The target was a GSKIP domain-containing protein from Mucoromycotina fungi, represented by a sequence that may cover only one domain. Its binding site was formed largely by loops, with contributions from strands and helices, and mixed hydrophobic side chains with charged groups and accessible backbone.

Target sequence: MRFGSLSAELDAITREFDYGIVPGSATVFVKDEVNCIGRLDLTLLEGVMIVLEVTDQGYKVTSCSPLCNVDPALSTAQTVQAHLEAPFESMENLLMTISPMFRARFQQALYDKLQSVQAQQQLDTPLFDTTASNDHNPFDELNHWMN

The binder was a nanobody (VHH) with the starting sequence: QVQLQESGGGLVQAGGSLRLSCAASGNTSSIFIVGWYRQAPGKERELVASIYSFGITVYADSVKGRFTISRDNAKNTVYLQMNSLKPEDTAVYYCAAILSGSRVKNPYGAESYTYWGQGTQVTVSS

Backbone model:
Amino acid sequence: MRFGSLSAELDAITREFDYGIVPGSATVFVKDEVNCIGRLDLTLLEGVMIVLEVTDQGYKVTSCSPLCNVDPALSTAQTVQAHLEAPFESMENLLMTISPMFRARFQQALYDKLQSVQAQQQLDTPLFDTTASNDHNPFDELNHWMN
Amino acid sequence: QVQLQESGGGLVQAGGSLRLSCAASGNTSSIFIVGWYRQAPGKERELVASIYSFGITVYADSVKGRFTISRDNAKNTVYLQMNSLKPEDTAVYYCAAILSGSRVKNPYGAESYTYWGQGTQVTVSS
Repeated sequence: MRFGSLSAELDAITREFDYGIVPGSATVFVKDEVNCIGRLDLTLLEGVMIVLEVTDQGYKVTSCSPLCNVDPALSTAQTVQAHLEAPFESMENLLMTISPMFRARFQQALYDKLQSVQAQQQLDTPLFDTTASNDHNPFDELNHWMN
Repeated sequence: QVQLQESGGGLVQAGGSLRLSCAASGNTSSIFIVGWYRQAPGKERELVASIYSFGITVYADSVKGRFTISRDNAKNTVYLQMNSLKPEDTAVYYCAAILSGSRVKNPYGAESYTYWGQGTQVTVSS
């Protein structure tokens, strides 16, 4: 659990992944601090609604429902079915595994962050020093789990 | 507020092509998804194709490979290129939009779309 409390973890999930799911679709409906059990639903960009369970053991999908008869919803629902109850160590790994459209959005977000860091380094450093020691940017964290 | 206006419908022979346009006006920077829907007489509206603001597209199986949805951000216009048209493609075609910040569970269900155009008739003769 990344934030030391279930409530903080669930709040972070509803904000951090909005770029790669149907925006605003992540909804927490169980927040049991005593037993460390959180549950939320969200809709994948492919049109599949999933229920997630968050515990101190990790993250898993407990159900899925394709919301319409379009190819990405039907094929992604089959992928989600194959991973039901499978534990993941991060939301990123879970979403990267089950949602091809999340993978596409993640790659675009990484590209945008790399472009932003390059622009910021040029603004924040002397004109001729593009190798400023700003090594603690968030791109290292994103690269860690991106496989 | 967003307004949507379709154009480009008409009568065409089977095997022919049409390009529909959906011109958006108003708060167009807030548009997150544009969808094309169609409704034949006596039938429910059905998704034809949709496009996210970031470029991901979705097609109904019945039109995949024949229709192409695209966007021209400079003109605030979404297009539906319809090739190899069949009589069963005959319908009123509507464009619709979801804005960013909307709380939507199903991005491909007509019930999730708040903004709709007036519709344009496409008739495919055999």

Residues are numbered sequentially along each chain, without an antibody numbering scheme. All structures and binding changes were computed rather than measured, and reflect a prediction model's assessment of each variant's interface.

In the starting complex, the binder's CDR1 met target Pro23, while CDR2 lay against Leu45, Val70, Met101 and Arg105. CDR3 reached the target's strand residues Thr27, Asp41 and Thr43 and the surrounding loops. Each edit was made on the best design so far, termed the reference, and compared with it.

## Trial 1: I56L

The CDR2 edit I56L lowered predicted affinity. Ile56 had rested against Met101 and Arg105 in a target helix, whereas leucine kept only Met101. The pose shifted, and binder Lys105 gained a contact with target Ser25. Moving the side-chain branch may have loosened the fit against the helix in this background.

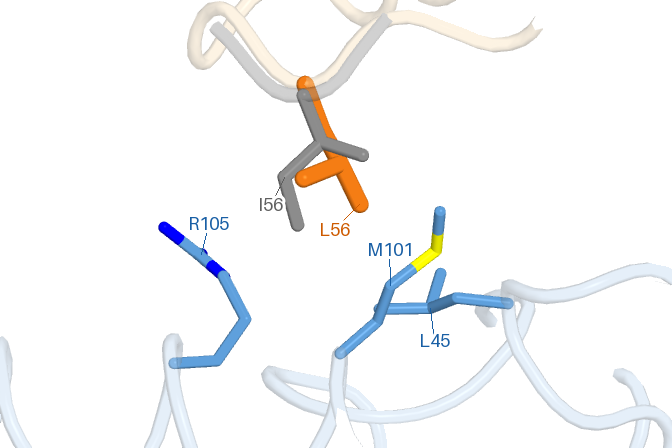
I56L, with the old side chain in gray, the new one in orange and target Leu45, Met101 and Arg105 in blue. In every panel, a dashed line is a polar contact in that particular model; the discussion ignores those that don't recur across predictions.

## Trial 2: F54V

With F54V, also in CDR2, the nanobody was far less likely to bind, by the model. The phenylalanine ring had lain against target Leu45 and Arg105, a span that valine is probably too short to cover. The variant could not be placed reliably, so its contacts were unknown.

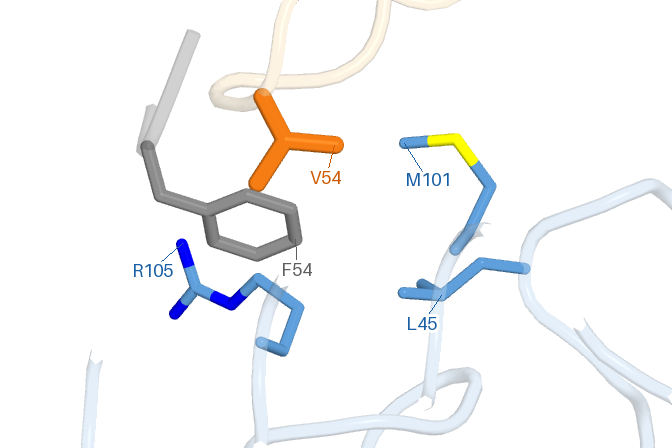
F54V beside target Leu45, Met101 and Arg105.

## Trial 3: P107I

The CDR3 edit P107I was computed to be unfavorable. Isoleucine kept proline's contact with target Val22 and added Gly47, but the neighboring binder Tyr108 lost its hydrogen bond to the backbone of target Leu45. Proline's ring restricts the backbone and may have held the loop in a suitable shape.

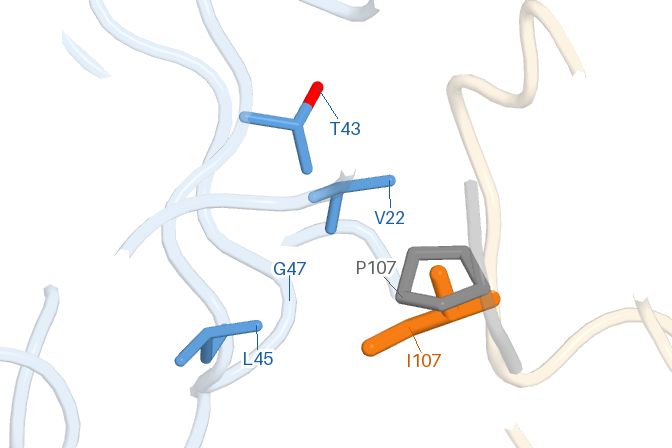
P107I among target Val22, Thr43, Leu45 and Gly47.

## Trial 4: Y108W

Predicted affinity was lower with Y108W in CDR3. Like tyrosine, tryptophan contacted target Glu46, Gly47 and Cys68, and it also reached Ala73, but it made no hydrogen bond to Leu45. Elsewhere, binder Val58 left target Val70, and target Asp71 lost both its salt bridge with framework Lys64 and its like-charge approach to framework Asp61. The larger ring may have pushed this edge of the interface apart.

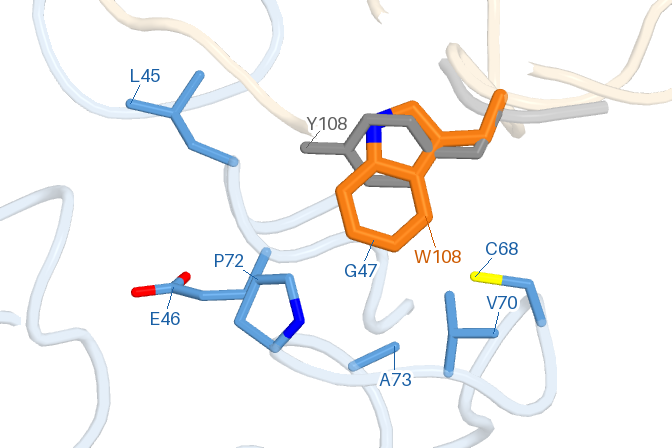
Y108W with target Leu45, Glu46, Gly47, Cys68 and Ala73.

## Trial 5: F54W

F54W was computed to be strongly unfavorable. Tryptophan preserved the contacts with target Leu45 and Arg105, and binder Lys105 gained one with target Ser25. However, binder Val58 parted from target Val70, and the Lys64 salt bridge to target Asp71 was lost. The extra bulk in CDR2 was perhaps accommodated at their expense.

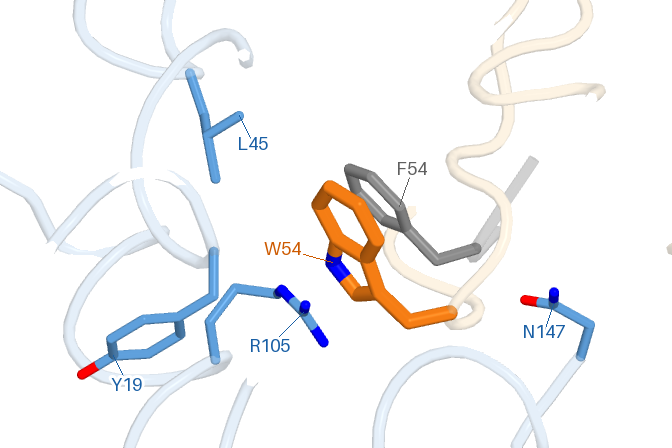
F54W near target Tyr19, Leu45, Arg105 and Asn147.

## Trial 6: R103W

By the model, R103W in CDR3 made binding much less likely. Arg103 had only grazed target Gly24 and Thr27, and the variant had no dependable pose. Such light contacts did not explain the result, although a bulky aromatic group may be poorly suited to this polar margin.

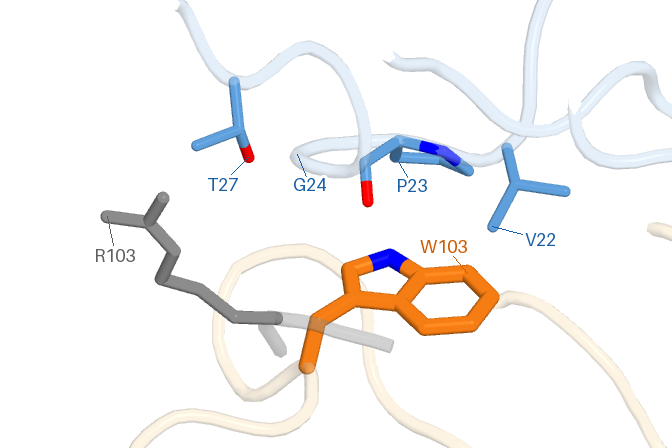
R103W laid onto the reference pose, near target Val22, Pro23, Gly24 and Thr27.

## Trial 7: Y108F

Y108F raised predicted affinity and was carried forward into the reference. Removing the hydroxyl eliminated the hydrogen bond to the backbone of target Leu45, while the ring stayed against Glu46, Gly47 and Cys68 and added Val70. Burying a hydroxyl costs its interactions with water, and this bond may not have repaid that cost. Together with Y108W, the result suggested a preference for a compact, nonpolar ring.

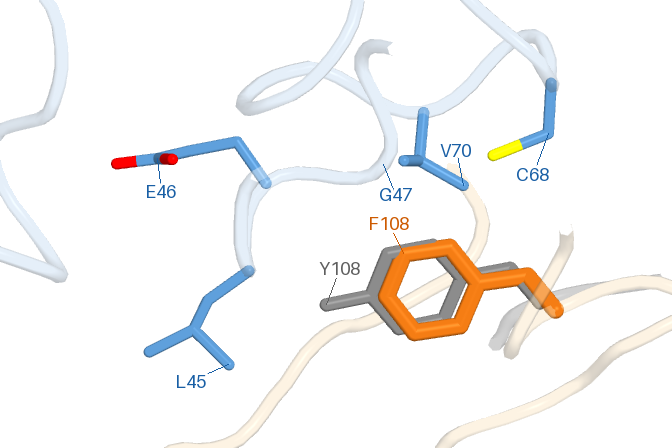
Y108F with target Leu45, Glu46, Gly47, Cys68 and Val70.

## Trial 8: K105S

The CDR3 edit K105S gave lower predicted affinity than the new reference. Lys105 had formed a salt bridge with target Asp41 and hydrogen bonds to Thr27 and the Ser25 backbone, while its own backbone bonded to Thr43. Serine merely brushed target Met49 and Leu67, presumably lacking both the reach and the charge to sustain this network.

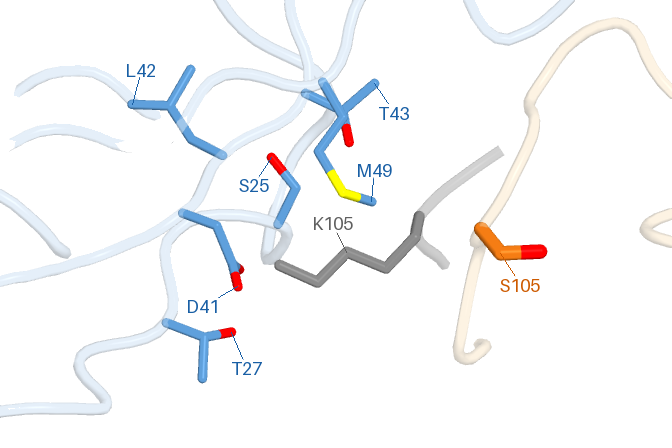
K105S facing target Ser25, Thr27, Asp41, Thr43 and Met49.

## Trial 9: Y52L

Predicted affinity was much lower with Y52L in CDR2. Tyr52 had lain against target Leu45 and hydrogen-bonded to its backbone, whereas leucine scarcely reached Gly47. The nanobody moved, separating its Ile56 from target Arg105 and its Val58 from target Val70 and Pro72. New contacts, including a salt bridge from binder Arg103 to target Asp41, did not compensate, suggesting that tyrosine helped to position CDR2.

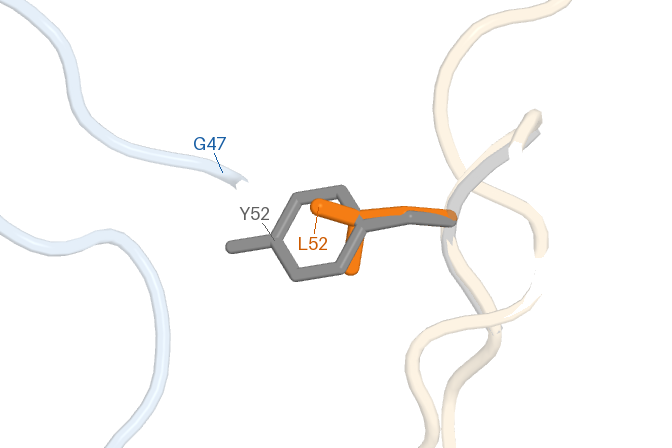
Y52L near target Gly47, with the earlier binder laid onto the new pose.

## Trial 10: I33L

The CDR1 edit I33L was computed to be favorable, and the reference became I33L+Y108F. Neither isoleucine nor leucine made persistent contact with the target, so the contacts offered no explanation. An indirect effect on the packing of the binder's own loops was possible.

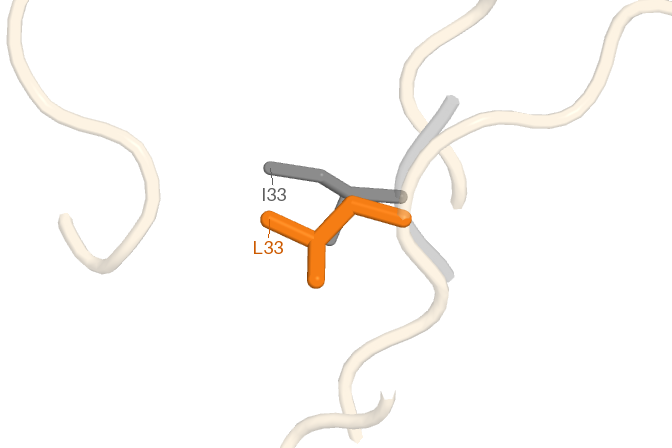
I33L, with no target residue close enough to be drawn.

## Trial 11: Y52W

Y52W left the nanobody far less likely to bind, according to the model. Tryptophan still contacted target Leu45 but lacked the hydrogen bond to its backbone. Both replacements of Tyr52 had lost this bond, which pointed to a need for a hydroxyl held at the right distance, although ring shape could also have mattered.

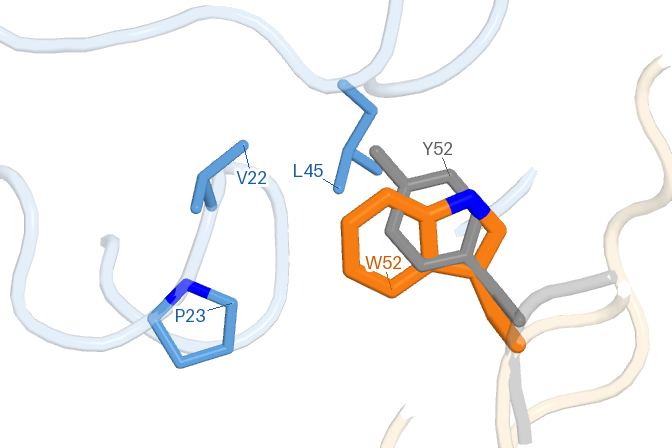
Y52W beside target Val22, Pro23 and Leu45.

## Trial 12: P107S

P107S sharply lowered predicted affinity. In the reference, Pro107 sat against target Val22 and Gly47, but no reliable arrangement emerged with serine. Isoleucine had at least preserved nonpolar contact here, whereas serine probably sacrificed both that and the rigidity of proline.

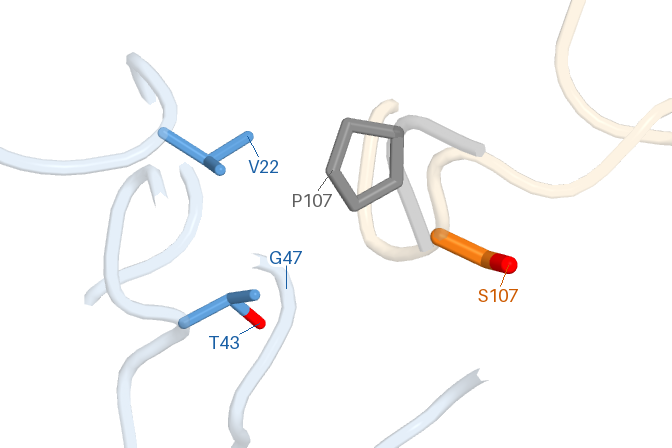
P107S laid onto the reference pose, with target Val22, Thr43 and Gly47.

## Trial 13: R103Q

R103Q left predicted affinity essentially unchanged and was not retained. Arginine had lightly touched target Gly24, Ala26 and Thr27, and glutamine grazed only Gly24. The positive charge thus appeared dispensable, and the contrast with tryptophan suggested that a flexible, polar side chain was sufficient.

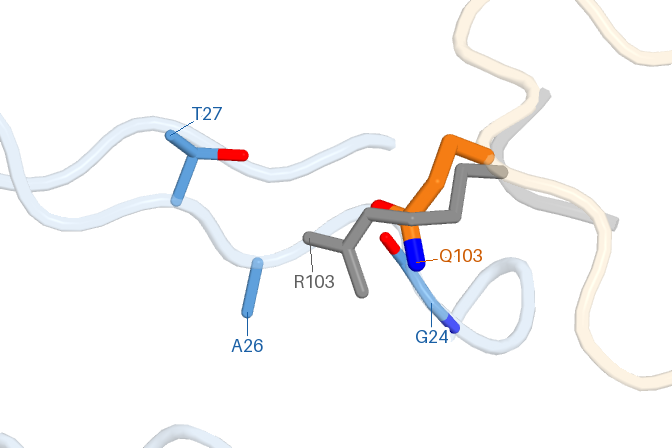
R103Q near target Gly24, Ala26 and Thr27.

## Trial 14: I56L

I56L, now made on I33L+Y108F, was computed to be about neutral, and the reference stood. This time leucine kept both of isoleucine's partners, target Met101 and Arg105. Binder Lys64 gained packing against target Asp71, while binder Asn106 lost its hydrogen bond to target Leu67. The difference from the first trial suggested that this edit's effect depended on the surrounding sequence.

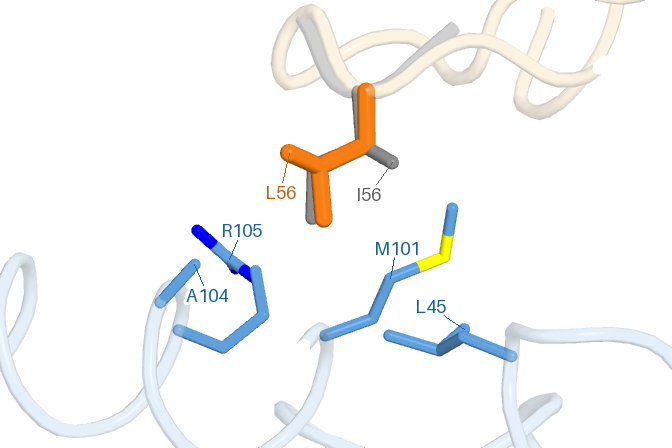
I56L with target Leu45, Met101, Ala104 and Arg105.

## Trial 15: N106Y

The model found binding far less likely with N106Y in CDR3. Asn106 had nestled against target Leu67 and hydrogen-bonded to its backbone. The variant's placement was uncertain, but tyrosine was probably too large to substitute for a short amide so close to the target's main chain.

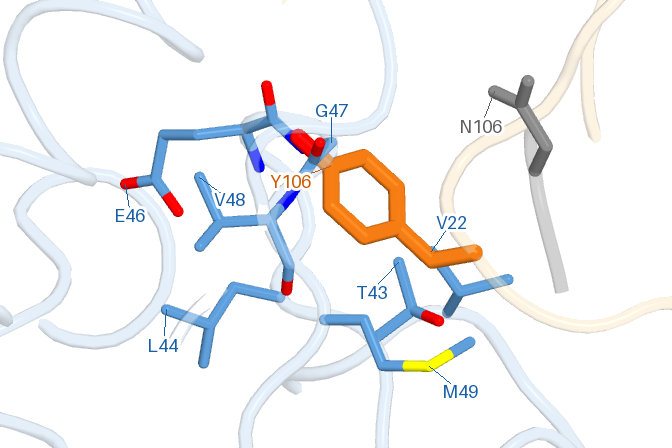
N106Y laid onto the reference pose, near target Val22, Thr43, Gly47 and Met49.

## Trial 16: F54E

F54E was computed to be highly unfavorable. Glutamate could in principle have paired with target Arg105, yet no credible complex was obtained. Phenylalanine had offered a flat, nonpolar face to both Leu45 and Arg105, and the results with smaller, larger and charged replacements implied that its size and chemistry both mattered.

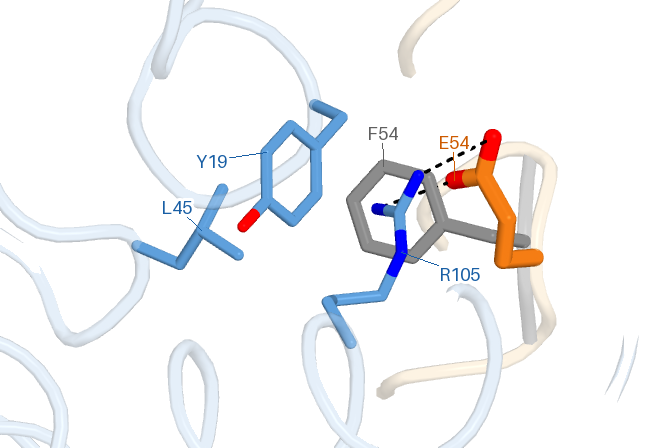
F54E beside target Tyr19, Leu45 and Arg105.

## Trial 17: V104F

With V104F in CDR3, predicted affinity was lower. Valine had only skimmed target Val22 and Ser25, and phenylalanine made fuller contact with Val22. However, binder Lys105 lost its hydrogen bond to target Thr27, and binder Ile56 lost target Arg105. The added bulk seemed to disturb more useful interactions than it supplied.

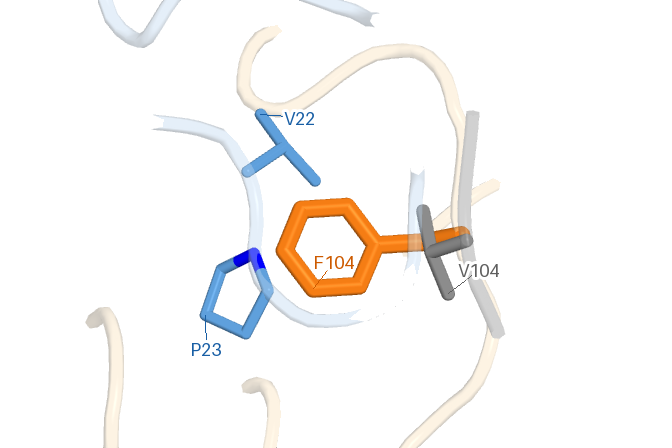
V104F next to target Val22 and Pro23.

## Trial 18: F32S

The CDR1 edit F32S made binding about as likely as before, by the model, and was not adopted. Phe32 had covered target Val22 and Pro23, whereas serine made only glancing contact with Pro23. Either that packing contributed little, or a new hydrogen bond from binder Arg103 to target Thr27 offset its loss.

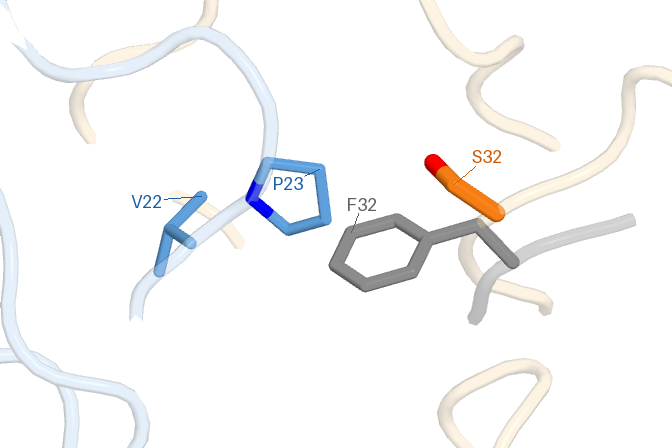
F32S next to target Val22 and Pro23.

## The final design and the target's preferences

The best design was I33L+Y108F. Its predicted affinity was far higher than that of the starting nanobody, and its interface was modelled with confidence.

Final sequence: QVQLQESGGGLVQAGGSLRLSCAASGNTSSIFLVGWYRQAPGKERELVASIYSFGITVYADSVKGRFTISRDNAKNTVYLQMNSLKPEDTAVYYCAAILSGSRVKNPFGAESYTYWGQGTQVTVSS

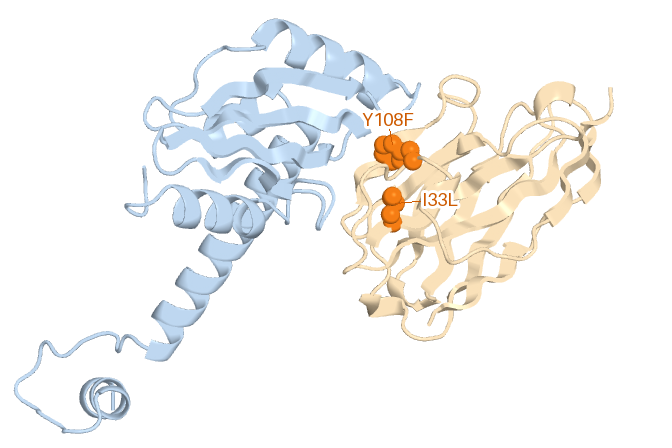
The final complex, with the target in pale blue, the binder in pale orange and the side chains of I33L+Y108F as orange spheres.

The predictions favored an interface carried by CDR2 and CDR3. In CDR2, this meant a tyrosine at position 52 to bond with the backbone of target Leu45, a phenylalanine at 54 against Leu45 and Arg105, and an aliphatic side chain at 56 reaching Met101 and Arg105. Binder Val58 and Lys64 were never edited, but their contacts around target Val70 and Asp71 were lost in several poorer variants.

In CDR3, the model preferred a long, positive lysine at 105 for target Asp41 and its polar neighbors, a compact asparagine at 106 for the Leu67 backbone, a proline at 107 against Val22 and Gly47, and a phenylalanine at 108 over Glu46, Gly47 and Cys68. Leucine was favored at binder position 33 despite making no steady contact, while positions 32 and 103 tolerated serine and glutamine, respectively.

The predictions argued against shortening the side chains at binder positions 52, 54 and 105, placing a negative charge at 54, or replacing Pro107. They also consistently disfavored added aromatic bulk: tryptophan at 52, 54, 103 or 108, phenylalanine at 104 and tyrosine at 106 all lowered predicted affinity.